The target was a beta-lactamase-inhibitor-like, PepSY-like domain-containing protein from Bacteroidota, possibly just one domain of it. Its site lay across a set of strands bearing charged, polar and aromatic side chains, together with a loop near the C-terminus.

Target sequence: MIVAFHLNHLINLKYLAMKKVLYLAVLLISLSATATTPPEISEKVIKAFNETFTEAENVSWQELDNSCQADFKVSEMRVRATYDNDGNLLKTTKYYGEKDLPSNIIAKLKIKYAGKQISGVTEIVTESDIAYHIVLKDEKNWYWVESTPYGSLTLTQKLKRGEPRASGF

Starting binder, a nanobody (VHH): EVQLQESGGGLVQAGGSLRLSCAASGRTDDIDYMGWFRQAPGKEREFVAEIKLSDGSTYYADSVKGRFTISRDNAKNTVYLQMNSLKPEDTAVYYCAAWDDWYKTILYWGQGTQVTVSS

Folding the sequences together gives this model.
Amino acid sequence: MIVAFHLNHLINLKYLAMKKVLYLAVLLISLSATATTPPEISEKVIKAFNETFTEAENVSWQELDNSCQADFKVSEMRVRATYDNDGNLLKTTKYYGEKDLPSNIIAKLKIKYAGKQISGVTEIVTESDIAYHIVLKDEKNWYWVESTPYGSLTLTQKLKRGEPRASGF
Amino acid sequence: EVQLQESGGGLVQAGGSLRLSCAASGRTDDIDYMGWFRQAPGKEREFVAEIKLSDGSTYYADSVKGRFTISRDNAKNTVYLQMNSLKPEDTAVYYCAAWDDWYKTILYWGQGTQVTVSS
């Protein structure tokens, strides 16, 4: 287990990390000599983000041409929030498992894809739409299925599974 | 977003070799693996090889073990597929892919490069 080492908390020196006792404050502020300056994120965006995502952990910001994004965690869920520079939330992307998928979608998946395990979900919310991208698996294949909020399912990709391995393809 | 650009495909006689390259650009911090898939006419796209970007560990489909080798450059922005002892059955469009270690919901594809192995 490598605790994904919430990068915003600790730093990534491999064998020094193993001997933390030696390295208490190790991942040195001298890293600041090589560290990139954080993106310039407007006060409006930061305020809107903090008001909306009060339990966010491990927040990492990136600037885009006319927007910015926060990558963070809420409990086990990975979340990406995209804002315009005026603090309006343009898009929220959430990555989670079967337990957080709406029950009407689960029910239709169990009918149409009986015997297949739900491996993961990406939920994308914009101003005008909500879409669910679902990965299913059985012993032989991976399946990518898109769902509307109403449970209209479309198979978009199917890949043959190989032998068990680190990535699980 | 990540963009993947393949190169190195072509026509080769059976028993020959080719080396494919895939350069990743964009927000590569979000990917944990890169690898290769292939799709022959009338078949489903199938896994060929993968490399884990953090530690360089590799995995291969049984059909290519011992003949193909995946590797990466030191910066982890480019991966290679060395294909040796090619067979006509290896004829396919080869796709580079990049994905996350979580649910594979982050899964990017290149445009594909044609490999044709003549008998």

Numbering ran sequentially along each chain, rather than by an antibody scheme. All structures were predicted, and the binding outcomes were computed from their interfaces, not measured. Each step made swaps in the template, the best design so far, and was judged against it.

## Step 1

With Y33K, E50R, Y59S and T105S engineered in, the binder was predicted to be an essentially unchanged partner. Its Tyr33, Glu50 and Tyr59 had held the target's C-terminal loop at Ser167, Glu163 and Arg165, and their replacements made no lasting contact. The pose shifted. In CDR3, Ser105 kept the hydrogen bond to target Thr122, traded Val135 for His133 and added a backbone bond to Trp144, perhaps offsetting the losses. The starting design remained the template.

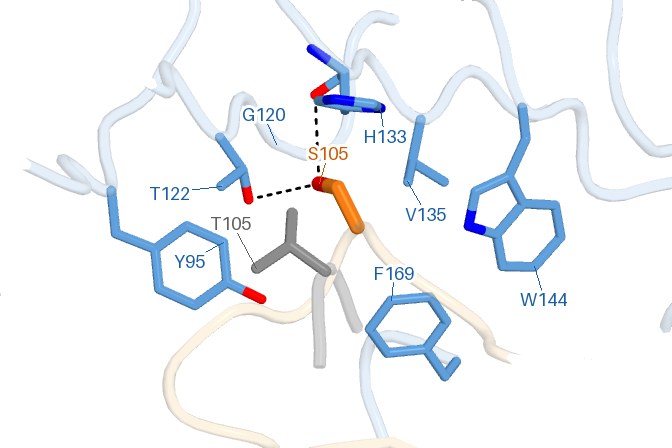
T105S near target Thr122, His133 and Trp144, with the old side chain gray, the new one orange and target residues blue. These views use one predicted model apiece and draw its polar contacts as dashes; a bond that most other predictions lack is treated as absent in the text.

## Step 2

Once Y33R, E50D, W99R and K104F were made, the modelled grip was looser than the template's. No reliable pose emerged. Binder Tyr33 and Glu50 had touched target Ser167, while Trp99 and Lys104 had lain against Phe169. Replacing two aromatic rings with arginines may have removed useful packing, although no swap could be singled out.

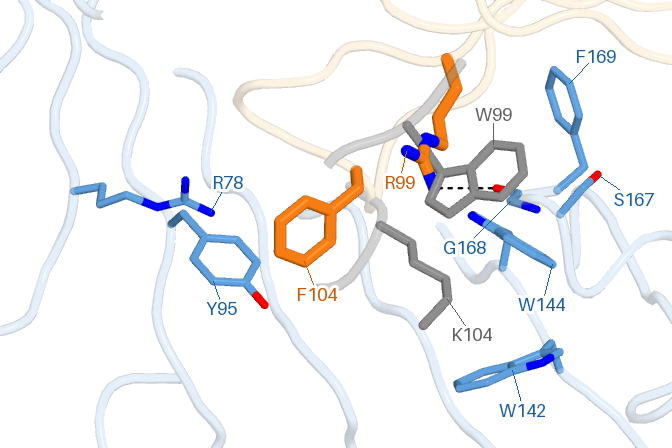
K104F and W99R near target Ser167, Gly168 and Phe169.

## Step 3

The set R27W, W102D, T105N and L107M tended to worsen predicted binding, and the binder could not be placed with confidence. Its Arg27 had hydrogen-bonded to target Gln62, Thr105 had bonded to Thr122, and Leu107 had rested on Trp144. Binder Trp102 had covered target Lys73 and Arg78. Aspartate would complement their charge but could hardly replace a broad ring against their long side chains.

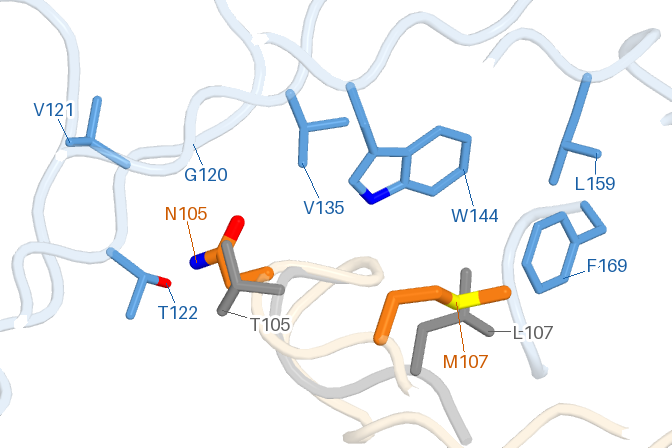
T105N and L107M near target Thr122, Val135 and Trp144.

## Step 4

The variant carrying R27L, E50W, W99L and W102D was computed to bind more weakly than the template. Its pose was again uncertain. Leucine could not reproduce the hydrogen bond from binder Arg27 to target Gln62, and a bulky Trp50 replaced the glutamate that had bonded to target Ser167. The binder's rings at 99 and 102 were also gone, leaving several plausible causes.

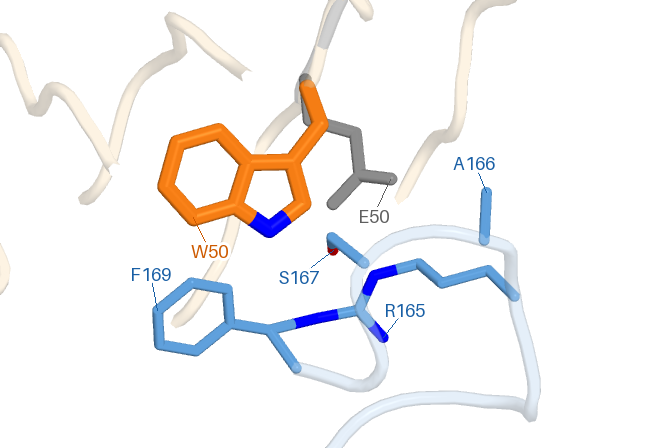
E50W near target Arg165, Ala166 and Ser167, with the variant laid onto the earlier design's pose.

## Step 5

The modelled complex bearing D29S and I106L was about as tight as the template's. Binder position 29, in CDR1, had no steady contact before or after. Leu106 lost the packing that Ile106 had made on target Tyr95, which suggested that this contact contributed little. Neither swap was kept.

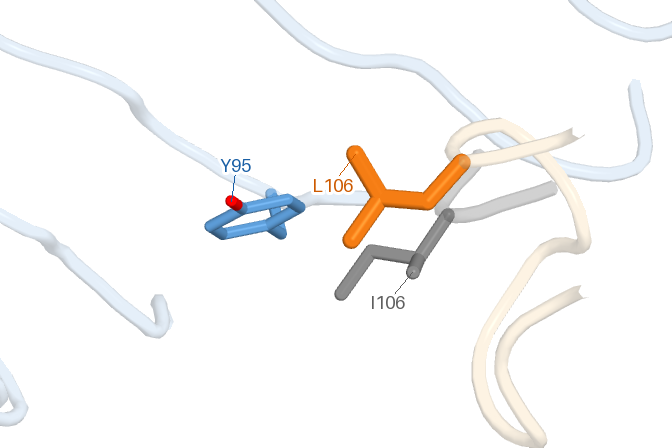
I106L near target Tyr95.

## Step 6

Introducing E50I, Y59F, Y103R and L107A gave the target a looser predicted partner. No dependable pose was found. The CDR2 swaps removed groups able to hydrogen-bond to target Ser167 and the Glu163 backbone. In CDR3, arginine replaced a ring that had sat on target Tyr96, Ser119 and Gly120, and alanine offered far less surface than leucine to Trp144.

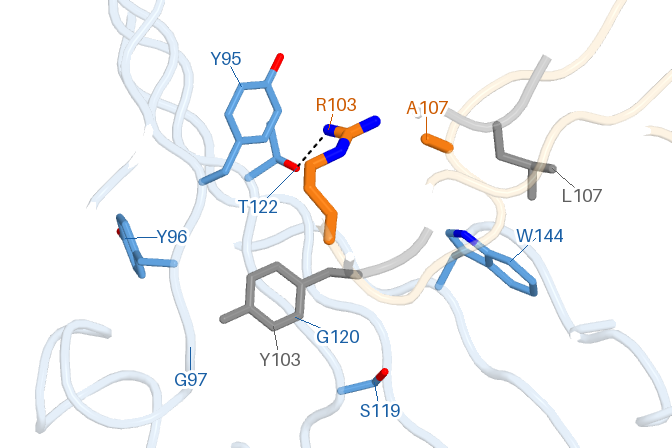
Y103R and L107A near target Tyr96, Ser119, Gly120 and Trp144.

## Step 7

After D30K, E50D, Y103F and T105S, the binder was predicted to grip far more tightly, and it became the template. Phe103 left the tyrosine's site and settled among target Arg78, Arg80, Thr93, Lys94, Tyr95 and Thr122. Lacking a hydroxyl, the ring may have been easier to bury there. Nearby, binder Asp100 gained a salt bridge to target Arg80, and the backbones of Asp101 and Trp102 bonded to Arg78.

Binder Lys30 formed a salt bridge with target Asp71 and a hydrogen bond with Gln62, but lay close to the like-charged Arg80, the former partner of Asp30. Ser105 bonded to target Thr122 and Trp144, whereas Asp50 lost Ser167 and only grazed Arg165. The gain belonged to the swaps as a group.

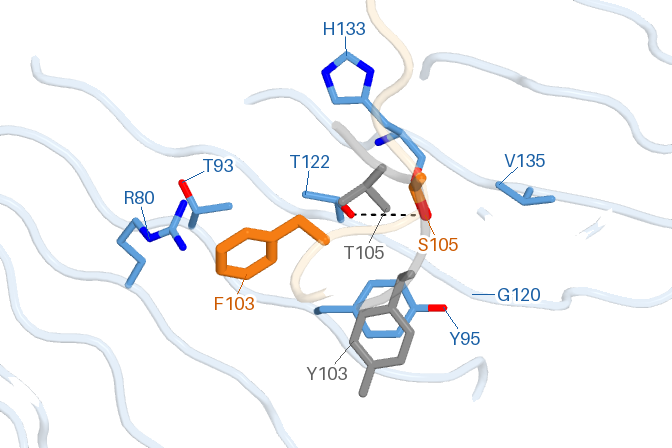
Y103F and T105S near target Arg80, Thr93, Tyr95 and Thr122, with the old binder laid onto the new pose.

## Step 8

The pair D29S and I106Y greatly worsened predicted binding. Binder Ser29 kept the hydrogen bond that Asp29 now made to target Gln62. Ile106 had packed against target Thr122 and His133, but Tyr106 merely brushed Arg165. The pose shifted, and binder Lys30 lost contact with target Gln62 and Arg80. Since D29S had been tolerated in step 5, the bulkier tyrosine was the likelier cause, though the template had since changed.

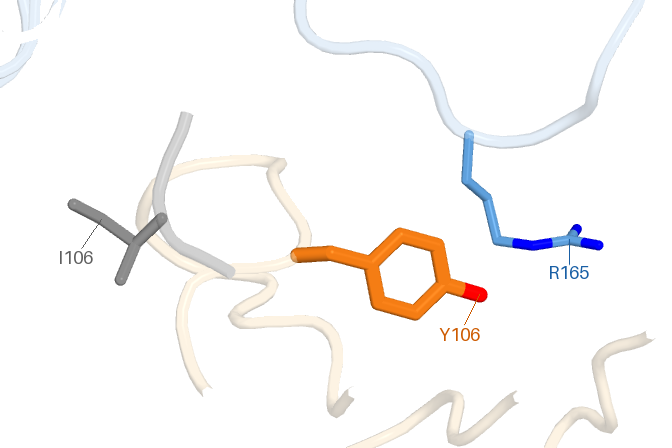
I106Y near target Arg165, with the old binder laid onto the new pose.

## Step 9

With K30D and K104P, the binder was computed to bind more strongly, and both swaps were carried forward. The restored Asp30 gave up the lysine's bonds to target Gln62 and Asp71 but turned a like-charge encounter with Arg80 into a salt bridge. Binder Lys104 had only skimmed target Tyr95, Trp144 and Phe169, whereas Pro104 packed against Tyr95. Proline may also have stiffened CDR3 in a useful shape. Either swap could have driven the gain.

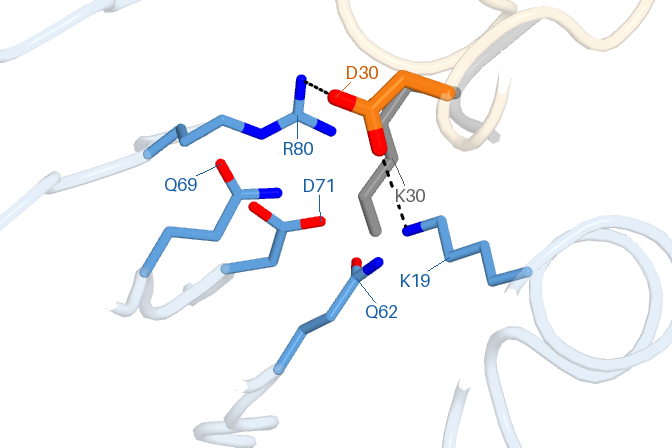
K30D near target Gln62, Asp71 and Arg80.

## Step 10

The complex bearing Y33W, L53V, S105Y and L107W was predicted to be tighter still, and this variant became the template. Binder Tyr105 gave up the serine's hydrogen bond to target Thr122 but kept the backbone bond to Trp144. It packed on target Tyr95, Ser119, Gly120 and Val135 and hydrogen-bonded to Ser119, partly covering the patch Tyr103 had once occupied.

Binder Trp107 added target Leu159 to the leucine's contacts with Trp144 and Phe169. Trp33 reached target Ala166 and Ser167, where Tyr33 no longer made steady contact. Position 53 of the binder stayed off the interface. Broader aromatic packing was a plausible shared explanation.

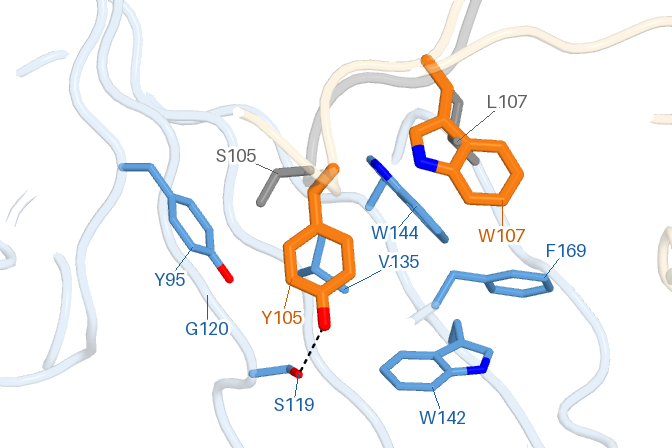
S105Y and L107W near target Tyr95, Ser119, Val135, Trp144 and Phe169.

## Step 11

Adding D50H, Y59F, D100E and F103N made the binder a looser predicted partner. Its Glu100 preserved the salt bridge to target Arg80. His50 touched target Ser167 without the aspartate's hydrogen bond, and Phe59 lost Ala166. Asn103 kept target Tyr95 and bonded to Thr122 but abandoned the rest of the phenylalanine's site. Binder Trp102 took over part of that surface, apparently without making up the losses.

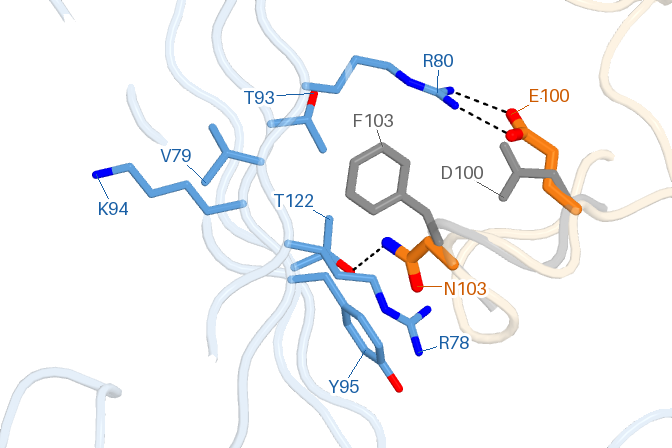
F103N and D100E near target Arg78, Arg80, Tyr95 and Thr122.

## Step 12

Once W33S, F103T, P104D and W107V were made, the modelled grip was far looser. No trustworthy pose remained. Smaller side chains replaced the binder rings that had covered the target's Ser167, Arg78 to Arg80 stretch and Trp144, and a charge replaced the proline against Tyr95. The combined loss of nonpolar surface probably explained the drop.

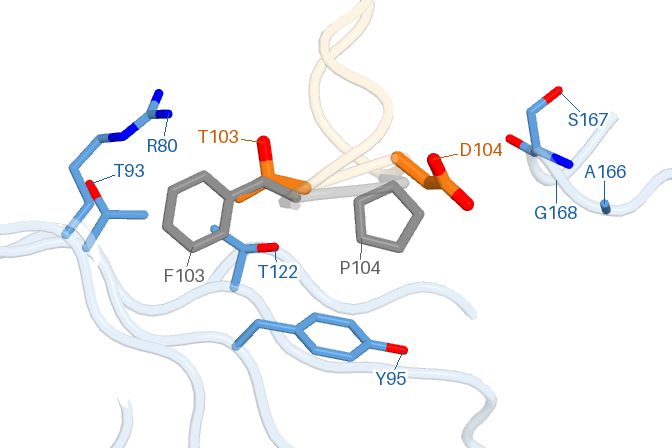
F103T and P104D near target Arg80, Thr93 and Tyr95.

## Step 13

The set D29N, F103Q, P104I and Y105I sharply worsened predicted binding. The pose shifted, and binder Gln103 left the strands to bond with the backbone of target Ala166. Ile104 still packed on target Tyr95 and added Val121, but Ile105 retained only Val135, and Asn29 lost Gln62. Unaltered binder residues Asp101 and Trp102 also lost contacts, suggesting that the replaced rings had helped seat the whole loop.

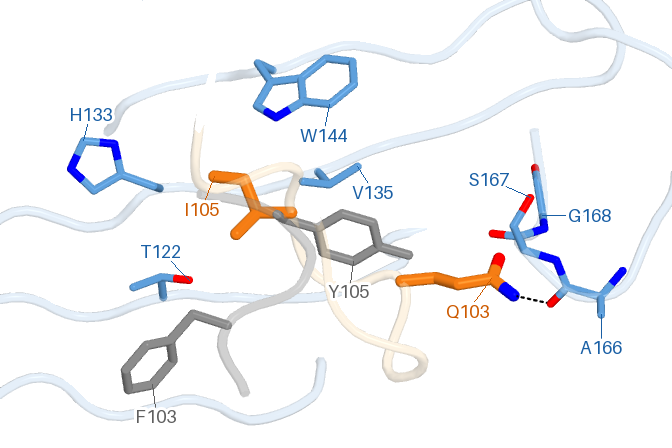
Y105I and F103Q near target Val135, Trp144 and Ala166.

## Step 14

With P104K and W107L, both reversions to starting residues, the binder was computed to bind far more weakly. Its Lys104 lost target Tyr95 and scarcely reached Phe169. Leu107 held target Trp144 and Phe169 but not Leu159. This mirrored steps 9 and 10 and implied that the proline, the tryptophan or both mattered.

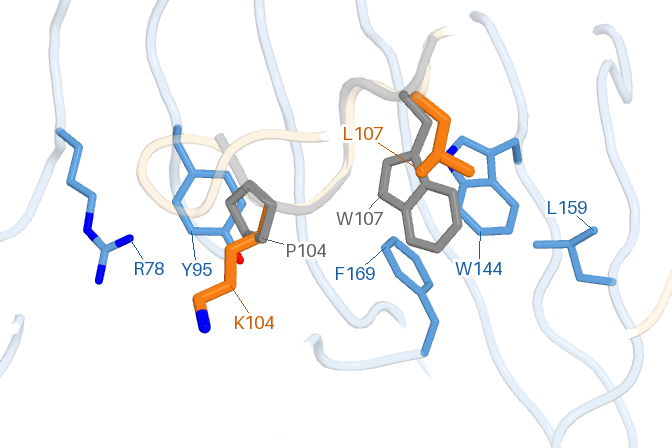
W107L and P104K near target Tyr95, Trp144, Leu159 and Phe169.

## Step 15

The complex bearing W33Y, W102F, F103E and W107F was predicted to be much looser than the template's. Its geometry was too uncertain to read new contacts. Smaller rings replaced the binder's tryptophans, including Trp102, which had spanned target Asp71, Phe72, Lys73 and Arg78. Glu103 put a charge where phenylalanine had packed, and the nearby target arginines evidently did not rescue the combination.

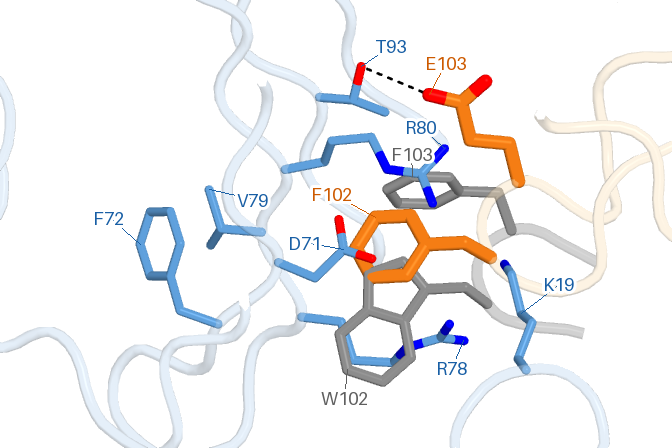
W102F and F103E near target Asp71, Phe72, Arg78 and Arg80.

## Outcome

The best design came from step 10. It differed from the start by Y33W, E50D, L53V, Y103F, K104P, T105Y and L107W, and was predicted to bind far better, with a confidently modelled interface.

Final sequence: EVQLQESGGGLVQAGGSLRLSCAASGRTDDIDWMGWFRQAPGKEREFVADIKVSDGSTYYADSVKGRFTISRDNAKNTVYLQMNSLKPEDTAVYYCAAWDDWFPYIWYWGQGTQVTVSS

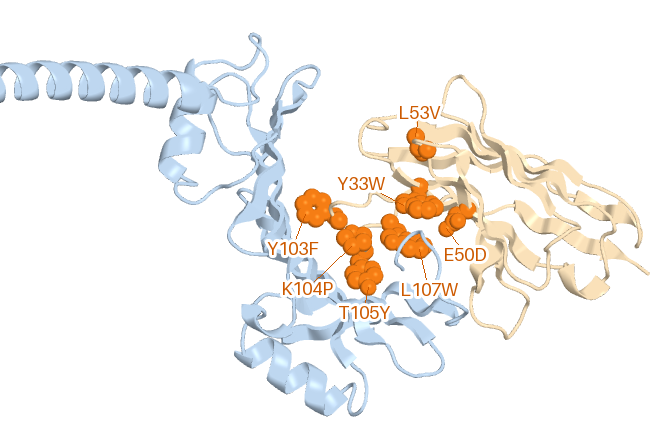
The whole final complex, with the target pale blue, the binder pale orange and side chains that differ from the start as orange spheres.

The predictions favored a ring-rich CDR3 laid across the target's strands. That meant Trp102 against target Asp71 to Lys73 and Arg78, Phe103 between Arg80 and Tyr95, Pro104 on Tyr95, Tyr105 by Ser119 and Val135, and Trp107 on Trp144, Leu159 and Phe169. Around this core, binder Asp30 and Asp100 paired with target Arg80, while framework Glu44 and Glu46 paired with Lys158 and Lys160. Binder Trp33 and Asp50 held the target's C-terminal loop at Ser167.

The predictions disfavored designs with a charged or small polar residue at binder position 103, a smaller side chain in place of Trp102 or Trp107, or a bulky ring at 106. Because swaps always came in groups, these preferences remained inferences from combinations.